The target is the bacterial redox-sensing transcriptional repressor Rex.

Target sequence: MTQKNGPVEKVIPDIVIHRLPVYLRALDLMARQGKRITSSQELGERLGISSAQIRKDLSHFGEFGKQGTGYDVEYLRDQLRRILKVDRVWPMAVVGAGDLGHALANYKGFANRGFQVVAVFDADPAKIGQRIGGLVIESMDVLTERIAELGIRIGIIAVPAEAAQDVANRLIEGGVRAILNYAPITLSVPEGVRVEYIDPVLALQSMTYYLEPNEVETVVGS

Starting minibinder sequence: SDLQRELFEEYLKDFKEILSDVLFRRFGSGNEKKIKKIIKEIVEVLRERFEEAVKKGKFMEFLQ

In silico complex, binder last:
């Protein structure tokens, strides 16, 4: 049931949107290997999904080739970059300059995928003013202002759970509309804000407990 | 398939980079061998999950 008052709008299921980055990475890999043409059948066989699913997913966004004639690998890759809007660079802020925040701020994989960390924030006076790479850790007191000033639309939350909701609120107030939440808490956000819950560190913390008899899990989390 | 494995290996490289940075930052002094062992064991669990996902036809879900 739609709530729109205007003309009918095409609704693309989230699962389709979540499959597109996998298609993009597959095509990018194929292009780097010198492959010039592929097909929905080949992609489907190699990715473990039906060729019909691939064609259906792509049909939401236009006509990129015909069944049986193939896709130009570089063309489709570039079209997927445009569709996902990663043909440009999105500035991001990291909030929380702990071990995870440092790793995320220094992570090299963002830059060639359409993202760049341009600001890092922390509440700890001992950390404010220190550097992470080419960035200076800034105070939470200027978070909302700096988000607005830098045009930041993507925020990464790497603070403890008890601080995460307040951080989210401040990011949204400044203009953030996409949040990568590493904190182990569900966020309450207004309509139009998307939150992805990413918890590789939480999963690792539970695993490292079993790797050593000491208090590894309780220490990794701090 | 070869493509599935190559995509997994790229995911694994990214995961290991972040994981390694976190663990060495947290525990690095005097613990290099322990950290490498922990990373190796976690990677093997991820490989087992990858292989299972491929066998069950759930590779796309595994990456999501």
């Amino acid at each position: 049931m739609t709530q729109k008052n205007g003309p009918v709008e095409k609704v693309i299921p989230d699962i389709v949107i979540h499959r597109l980055p996998v298609y993009l990475r597959a095509l990018d890999l194929m292009a780097r290997q010198g492959k010039r043409i592929t097909s929905s059948q080949e992609l489907g066989e190699r990715l473990g999904i039906s060729s019909a699913q691939i064609r259906k997913d792509l049909s939401h966004f236009g006509e990129f080739g015909k069944q049986g004639t193939g896709y130009d690998v570089e063309y489709l890759r570039d079209q997927l970059r445009r569709i996902l809007k990663v043909d440009r660079v999105w500035p991001m802020a990291v909030v929380g300059a702990g071990d995870l925040g440092h790793a995320l701020a220094n992570y090299k994989g963002f830059a060639n995928r359409g993202f760049q960390v341009v600001a890092v924030f922390d509440a700890d006076p001992a950390k404010i003013g220190q550097r992470i790479g080419g960035l200076v850790i800034e105070s939470m007191d200027v978070l909302t202002e700096r988000i607005a000033e830098l045009g930041i639309r993507i925020g990464i939350i790497a603070v403890p759970a008890e601080a995460a909701q307040d951080v989210a609120n401040r990011l949204i107030e400044g203009g953030v509309r996409a949040i990568l939440n590493y904190a182990p808490i569900t966020l309450s956000v207004p309509e139009g804000v998307r939150v992805e819950y990413i918890d590789p560190v939480l999963a690792l913390q539970s695993m490292t407990y079993y790797l050593e008899p000491n208090e590894v899990e309780t220490v990794v989390g701090s | 398939s070869d493509l599935q494995r190559e995509l997994f290996e790229e995911y694994l490289k990214d995961f290991k980079e972040i994981l390694s940075d976190v663990l060495f930052r947290r525990f690095g002094s005097g613990n290099e061998k322990k950290i490498k062992k922990i990373i190796k064991e976690i990677v093997e669990v991820l490989r087992e999950r990858f292989e299972e996902a491929v066998k069950k036809g759930k590779f796309m879900e595994f990456l999501q």

All structures and binding effects described here are predicted by computation, and none has been measured.

## Trial 1: positions 1 and 26

The starting design, the first template, receives S to L at position 1 and R to E at position 26. S1 lies against target R46 and hydrogen bonds to its backbone, while R26 touches target V219 and forms a salt bridge with target D99.

The variant scores below the template and is dropped. It cannot be placed on the target with confidence. Glutamate may repel D99, but leucine also lacks serine's hydrogen-bonding hydroxyl, so either edit could be responsible.

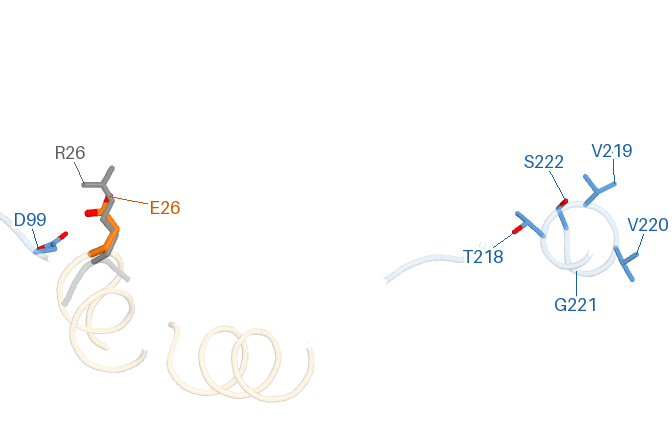
R to E at position 26 near target D99 and V219, with the old side chain gray, the new one orange and target residues blue. Dashes in these pictures mark polar contacts in a single prediction; the text follows the consensus of the predictions, so the two can differ.

## Trial 2: position 3

The edit is L to F at position 3, in the first helix, where leucine packs against target A26, R46 and L47.

This is predicted to stabilize the complex, and the variant becomes the template. F3 keeps A26 and R46 and trades L47 for target L29 and M30. Binder Y11 gains contact with target R25, although binder S1 leaves R46 and Q4 loses its hydrogen bond to the L47 backbone. The larger ring probably covers this mostly nonpolar patch well enough to outweigh those losses.

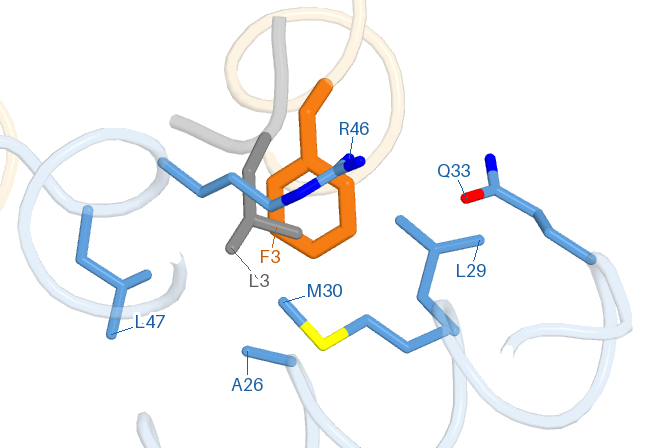
L to F at position 3, with target A26, L29, M30, R46 and L47.

## Trial 3: position 61

In the third helix, the edit is E to I at position 61. The glutamate has no lasting contact with the target.

The edit is predicted to be tolerated, scoring about level with the template, which stays. Isoleucine makes no lasting contact either, which likely explains the indifference, though binder M60 picks up target Y23 and binder L63 picks up target V22.

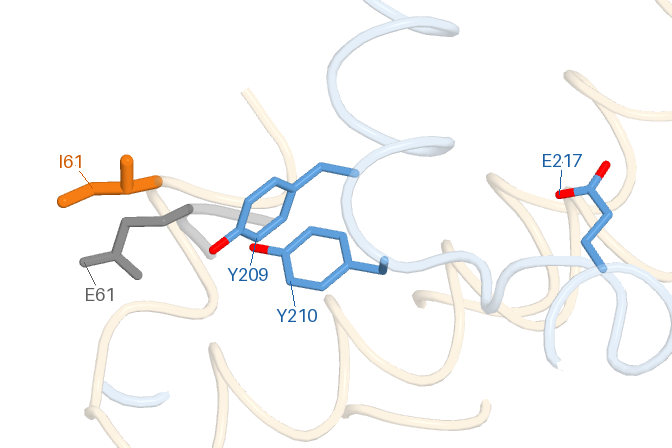
E to I at position 61, with target Y209, Y210 and E217.

## Trial 4: positions 21 and 60

This trial combines D to S at position 21 with M to Q at position 60. D21 rests on target A103, and M60 sits among target R19, V22, L47 and I49.

The pair scores far below the template and is discarded. No reliable binding arrangement emerges. A polar amide may suit the largely hydrophobic surroundings of position 60 poorly, but its effect cannot be separated from that of the serine.

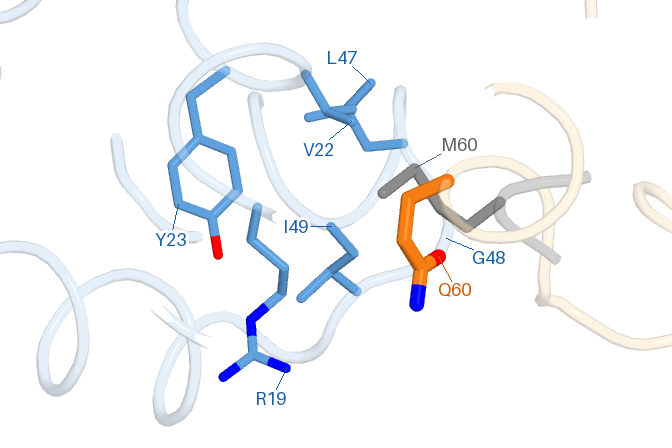
M to Q at position 60, with target R19, V22, L47 and I49.

## Trial 5: positions 10 and 62

The edits are E to L at position 10 and F to M at position 62. E10 forms a salt bridge with target R32, whereas F62 has no consistent target contact.

Together they are predicted to be advantageous, and both enter the template. L10 gives up the salt bridge and packs on target L29, as binder E6 now does too. Binder M60 gains target Y23, and binder L63 gains target V22. M62 makes no consistent contact, so nonpolar packing around L29 is a plausible explanation, though neither edit is isolated.

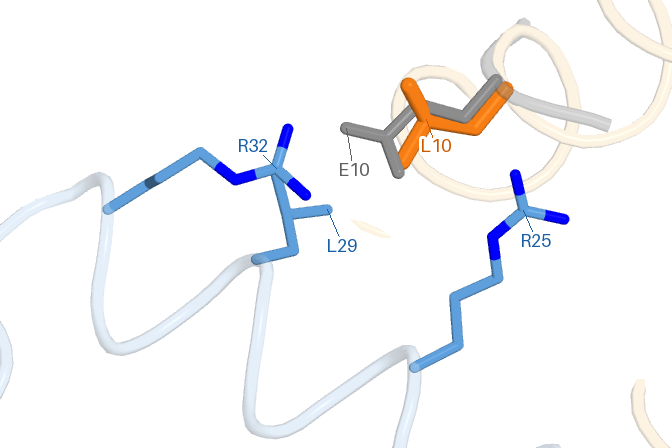
E to L at position 10, with target R25, L29 and R32.

## Trial 6: positions 60 and 63

The third helix receives M to I at position 60 and L to M at position 63. M60 touches target R19, V22, Y23, L47 and I49, and L63 touches target V22.

The combination is predicted to destabilize the complex and is not kept. I60 loses Y23 and L47, M63 stays on V22, and binder R49 gains a hydrogen bond to target S206. The pair may fit this surface less closely, but this trial cannot say which edit matters.

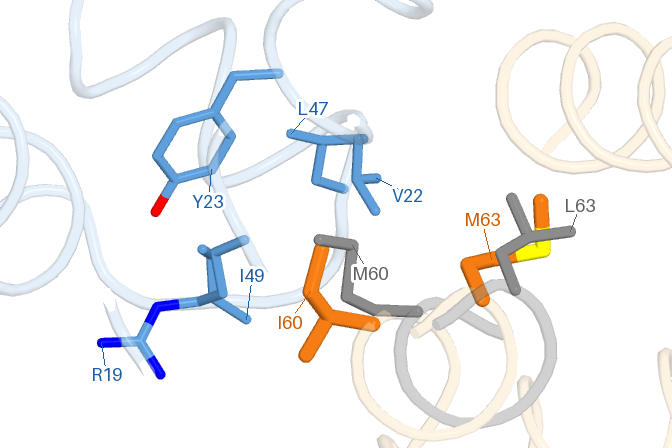
M to I at position 60 and L to M at position 63, with target R19, V22, Y23, L47 and I49.

## Trial 7: position 11

The edit is Y to H at position 11, whose tyrosine lies against target R25.

Histidine is predicted to be highly damaging, so tyrosine stays. H11 still packs on R25 and even hydrogen bonds to it, so the contacts do not explain the drop. The larger ring may offer better packing, at the interface or within the binder.

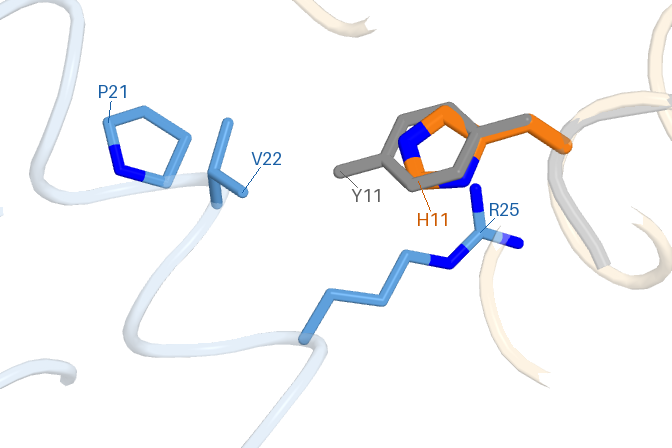
Y to H at position 11, with target P21, V22 and R25.

## Trial 8: position 3

This trial makes the edit F to Y at position 3, where the ring contacts target A26, L29, M30 and R46.

The variant scores far below the template and is set aside. Y3 retains only R46, while binder R49 gains a hydrogen bond to target S206. The added hydroxyl probably cannot be accommodated on the nonpolar patch and displaces the ring.

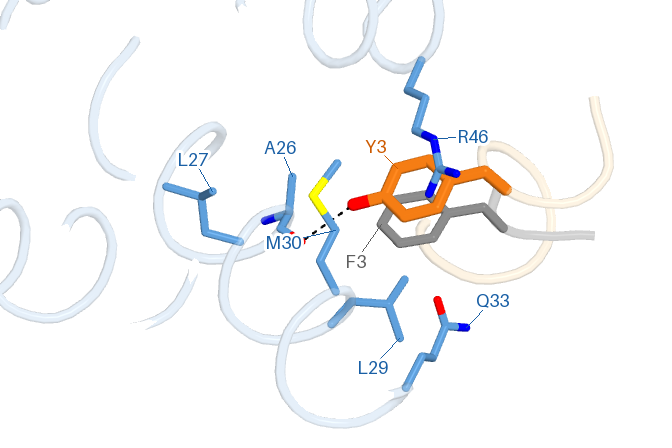
F to Y at position 3, with target A26, L29, M30 and R46.

## Trial 9: positions 14 and 59

Here D to S at position 14 accompanies F to P at position 59. D14 forms salt bridges with target R25 and R113, and both packs on and hydrogen bonds to target Y107. F59 rests on target L47.

The edits are predicted to destabilize the complex greatly, and the template is unchanged. The variant's position on the target is uncertain. Serine lacks the charge that pairs with the arginines, and proline can disrupt a helix, so either could account for the result.

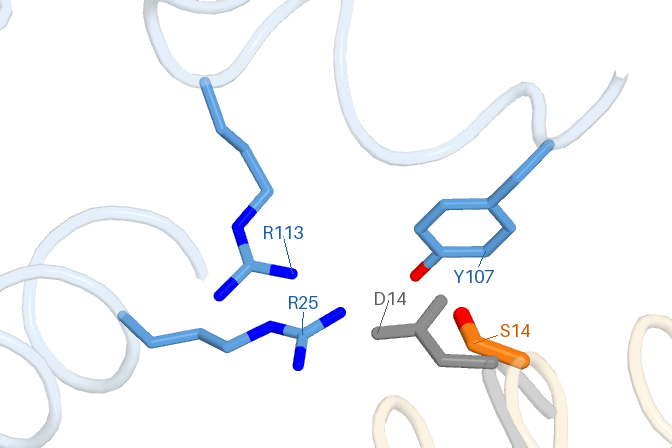
D to S at position 14, with the variant laid onto the earlier design's pose beside target R25, Y107 and R113.

## Trial 10: position 60

Now M to I at position 60 is made alone, replacing the methionine that contacts target R19, V22, Y23, L47 and I49.

Isoleucine is predicted to be tolerated, with no clear gain, so methionine stays. I60 keeps all of these partners except L47. Elsewhere, binder I42 gains target M207 and binder E6 loses target L29. Another aliphatic side chain apparently serves here, suggesting that the loss in trial 6 comes from M63 or from the combination.

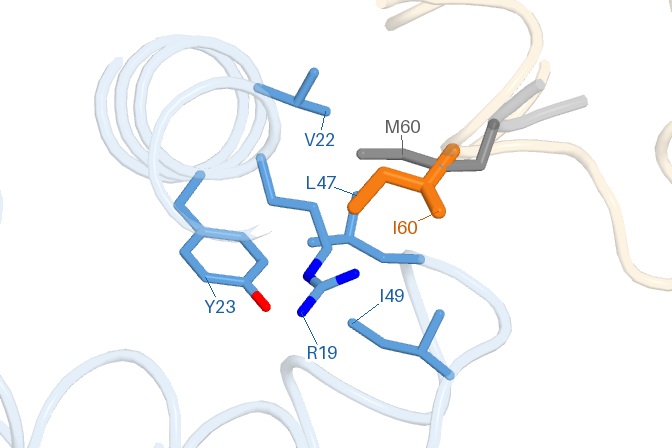
M to I at position 60, with target R19, V22, Y23, L47 and I49.

## Trial 11: positions 6 and 21

The edits are E to W at position 6 and D to F at position 21. E6 packs on target L29 and hydrogen bonds to target Q33, while D21 touches target A103.

This variant scores far below the template and is dropped. The rings keep L29 and A103 respectively, but the Q33 hydrogen bond disappears. Binder V22 loses target L100 and binder R25 stops packing on target D99, although binder I42 gains target M207. Added bulk may unseat the first helix, with neither edit singled out.

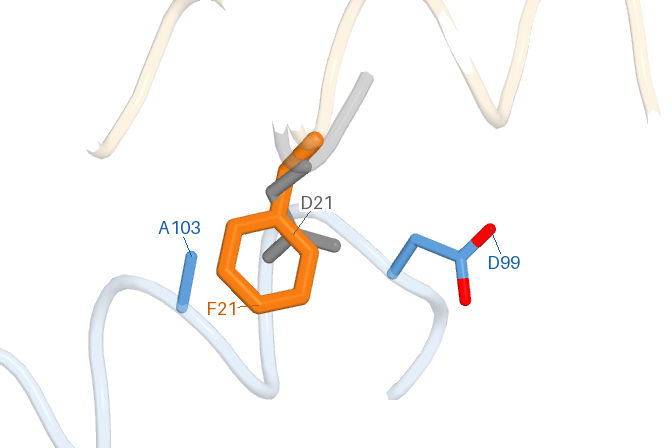
D to F at position 21, with the old binder laid onto the new pose beside target D99 and A103.

## Trial 12: position 10

The edit is L to Q at position 10, where leucine packs on target L29.

Glutamine is predicted to be damaging, and leucine is retained. Q10 only grazes target R25, L29 and R32. Binder L7 also loses L29, and binder V45 loses target M207. The result supports the idea that L29 favors a nonpolar partner at position 10.

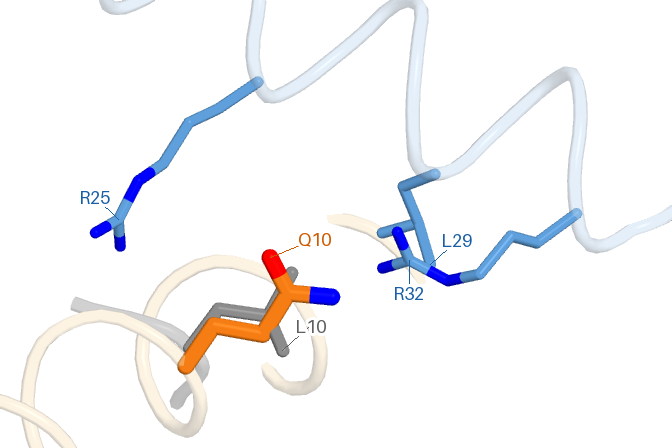
L to Q at position 10, with target R25, L29 and R32.

## Trial 13: position 4

This trial introduces Q to Y at position 4. The glutamine only brushes target E45, R46, L47 and G48.

The edit is predicted to destabilize the complex severely and is not adopted. With no dependable model of the bound variant, the cause is unclear, though there may be too little room for a rigid ring.

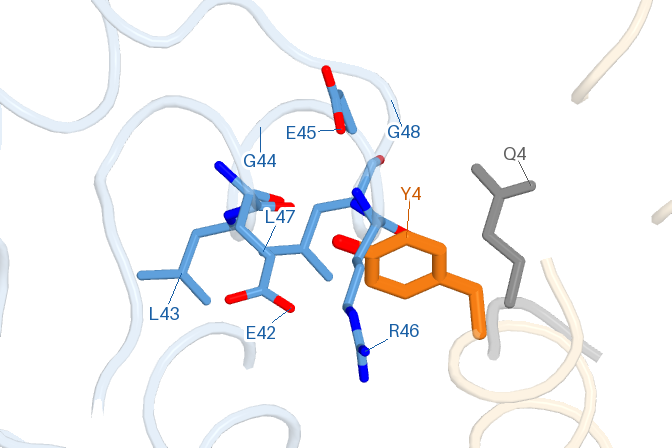
Q to Y at position 4, with the variant laid onto the earlier design's pose beside target E45, R46, L47 and G48.

## Trial 14: position 59

The edit is F to Y at position 59, where the third helix meets target L47.

Tyrosine scores far below phenylalanine, which stays. Y59 still packs on L47, so the contacts offer no explanation. One possibility is that the hydroxyl is buried without a hydrogen-bonding partner.

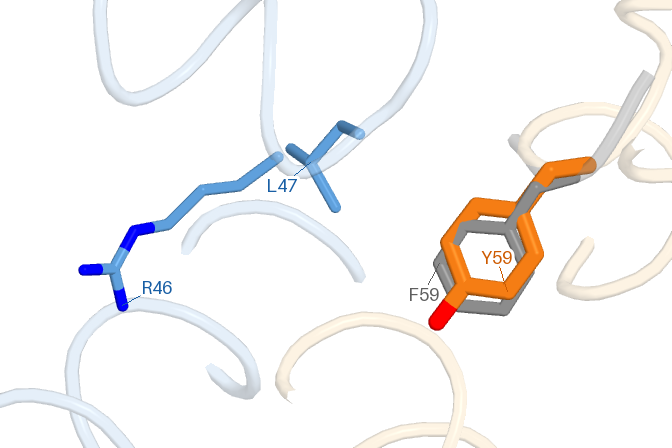
F to Y at position 59, with target R46 and L47.

## Trial 15: position 25

The binder receives R to H at position 25. Its arginine packs on target D99 and H102 and hydrogen bonds to H102.

Histidine is predicted to be advantageous and joins the template. H25 packs on both residues but hydrogen bonds to D99, while binder D21 takes over the bond to H102. The compact ring may allow a better arrangement of polar partners than the long arginine does.

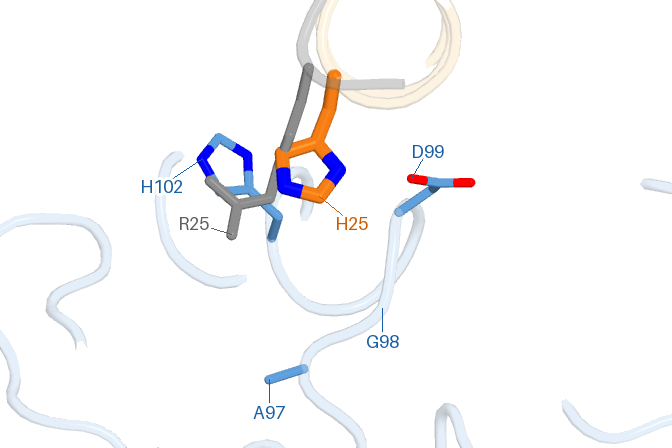
R to H at position 25, with target G98, D99 and H102.

## Trial 16: position 64

At the binder's C-terminus, the edit is Q to M at position 64. Glutamine makes only glancing contact with target I15, H18 and R19.

The variant scores above the template and replaces it. M64 packs against those same residues. Its flexible, nonpolar side chain likely settles onto the isoleucine, the histidine ring and the arginine's carbon chain more readily than an amide does.

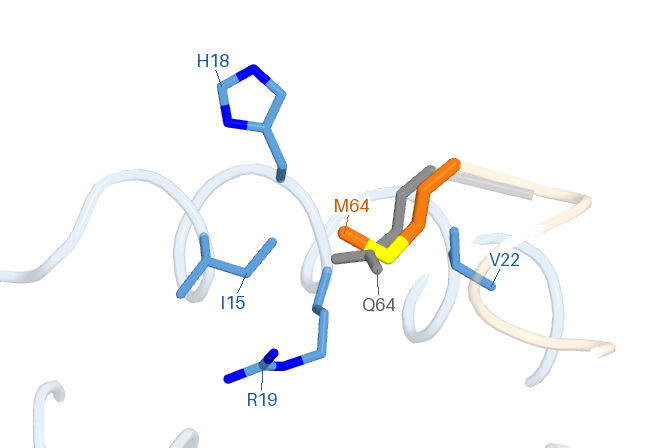
Q to M at position 64, with target I15, H18 and R19.

## Trial 17: position 60

The edit M to I at position 60 is repeated on the updated template, where M60 still touches target R19, V22, Y23, L47 and I49.

Again the predicted effect is about neutral, and methionine remains. I60 loses only L47, which suggests that this particular contact is dispensable for position 60.

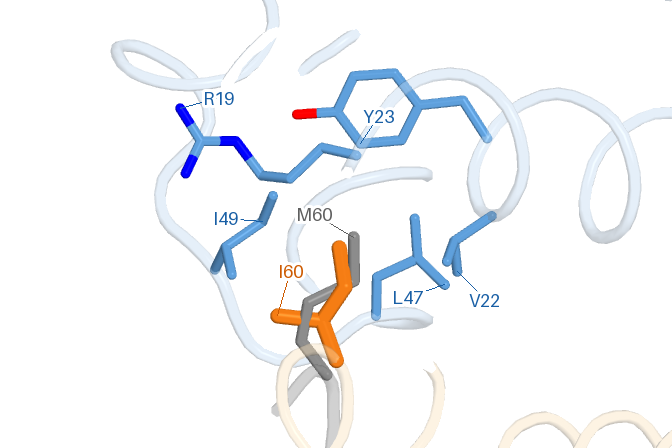
M to I at position 60, with target R19, V22, Y23, L47 and I49.

## Trial 18: positions 3 and 10

This trial pairs F to D at position 3 with L to W at position 10. F3 contacts target A26, L29, M30 and R46, and L10 contacts target L29.

The pair is predicted to be damaging and is not kept. D3 retains only R46, while W10 spreads across target R25, D28, L29 and R32. Uncovering the nonpolar patch at position 3 is a likely cost, as with tyrosine, but tryptophan's own effect is unknown.

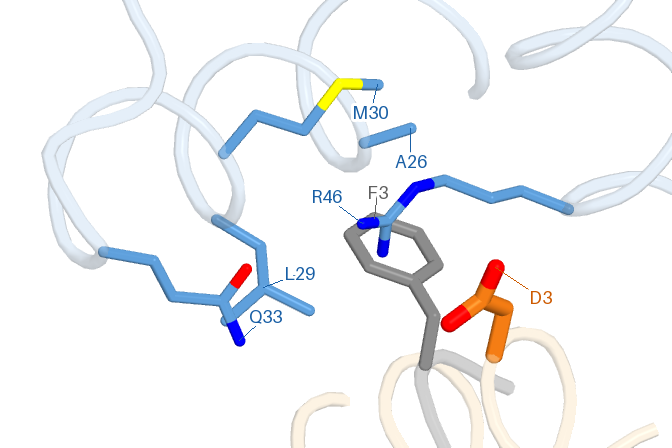
F to D at position 3, with target A26, L29, M30 and R46.

## The best design

The template from trial 16 is the best overall. It scores far above the starting design, and its interface is predicted with confidence. It carries L to F at position 3, E to L at position 10, R to H at position 25, F to M at position 62 and Q to M at position 64.

Final sequence: SDFQRELFELYLKDFKEILSDVLFHRFGSGNEKKIKKIIKEIVEVLRERFEEAVKKGKFMEMLM

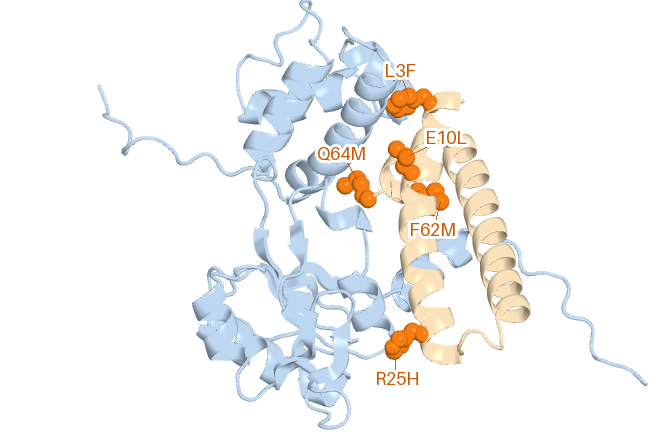
The final complex, with the target pale blue, the binder pale orange and side chains that differ from the start as orange spheres.

## What the predictions favor against Rex

The predictions favor nonpolar cover for target A26, L29 and M30, supplied by binder F3, L7 and L10. They also favor hydrophobic residues at the binder's C-terminal end: F59 on target L47, methionine or isoleucine at position 60 and leucine at 63 around target V22, and M64 on target I15, H18 and R19.

The middle and end of the first helix supply polar partners. Histidine is preferred to arginine at position 25, facing target D99 and H102, and tyrosine to histidine at position 11, against target R25. Binder D14 pairs with target R25 and R113, D21 with target H102, R26 with target D99, and E6 with target Q33. These look worth keeping, although each is changed only alongside another edit. Binder L46 and R49 meet target M207 but are untested, and position 61 tolerates isoleucine without predicted benefit.

The predictions argue against tyrosine at positions 3, 4 and 59 and glutamine at position 10. Paired edits also suggest caution with aspartate at 3, bulky rings at 6 and 21, proline at 59, glutamine at 60 and methionine at 63.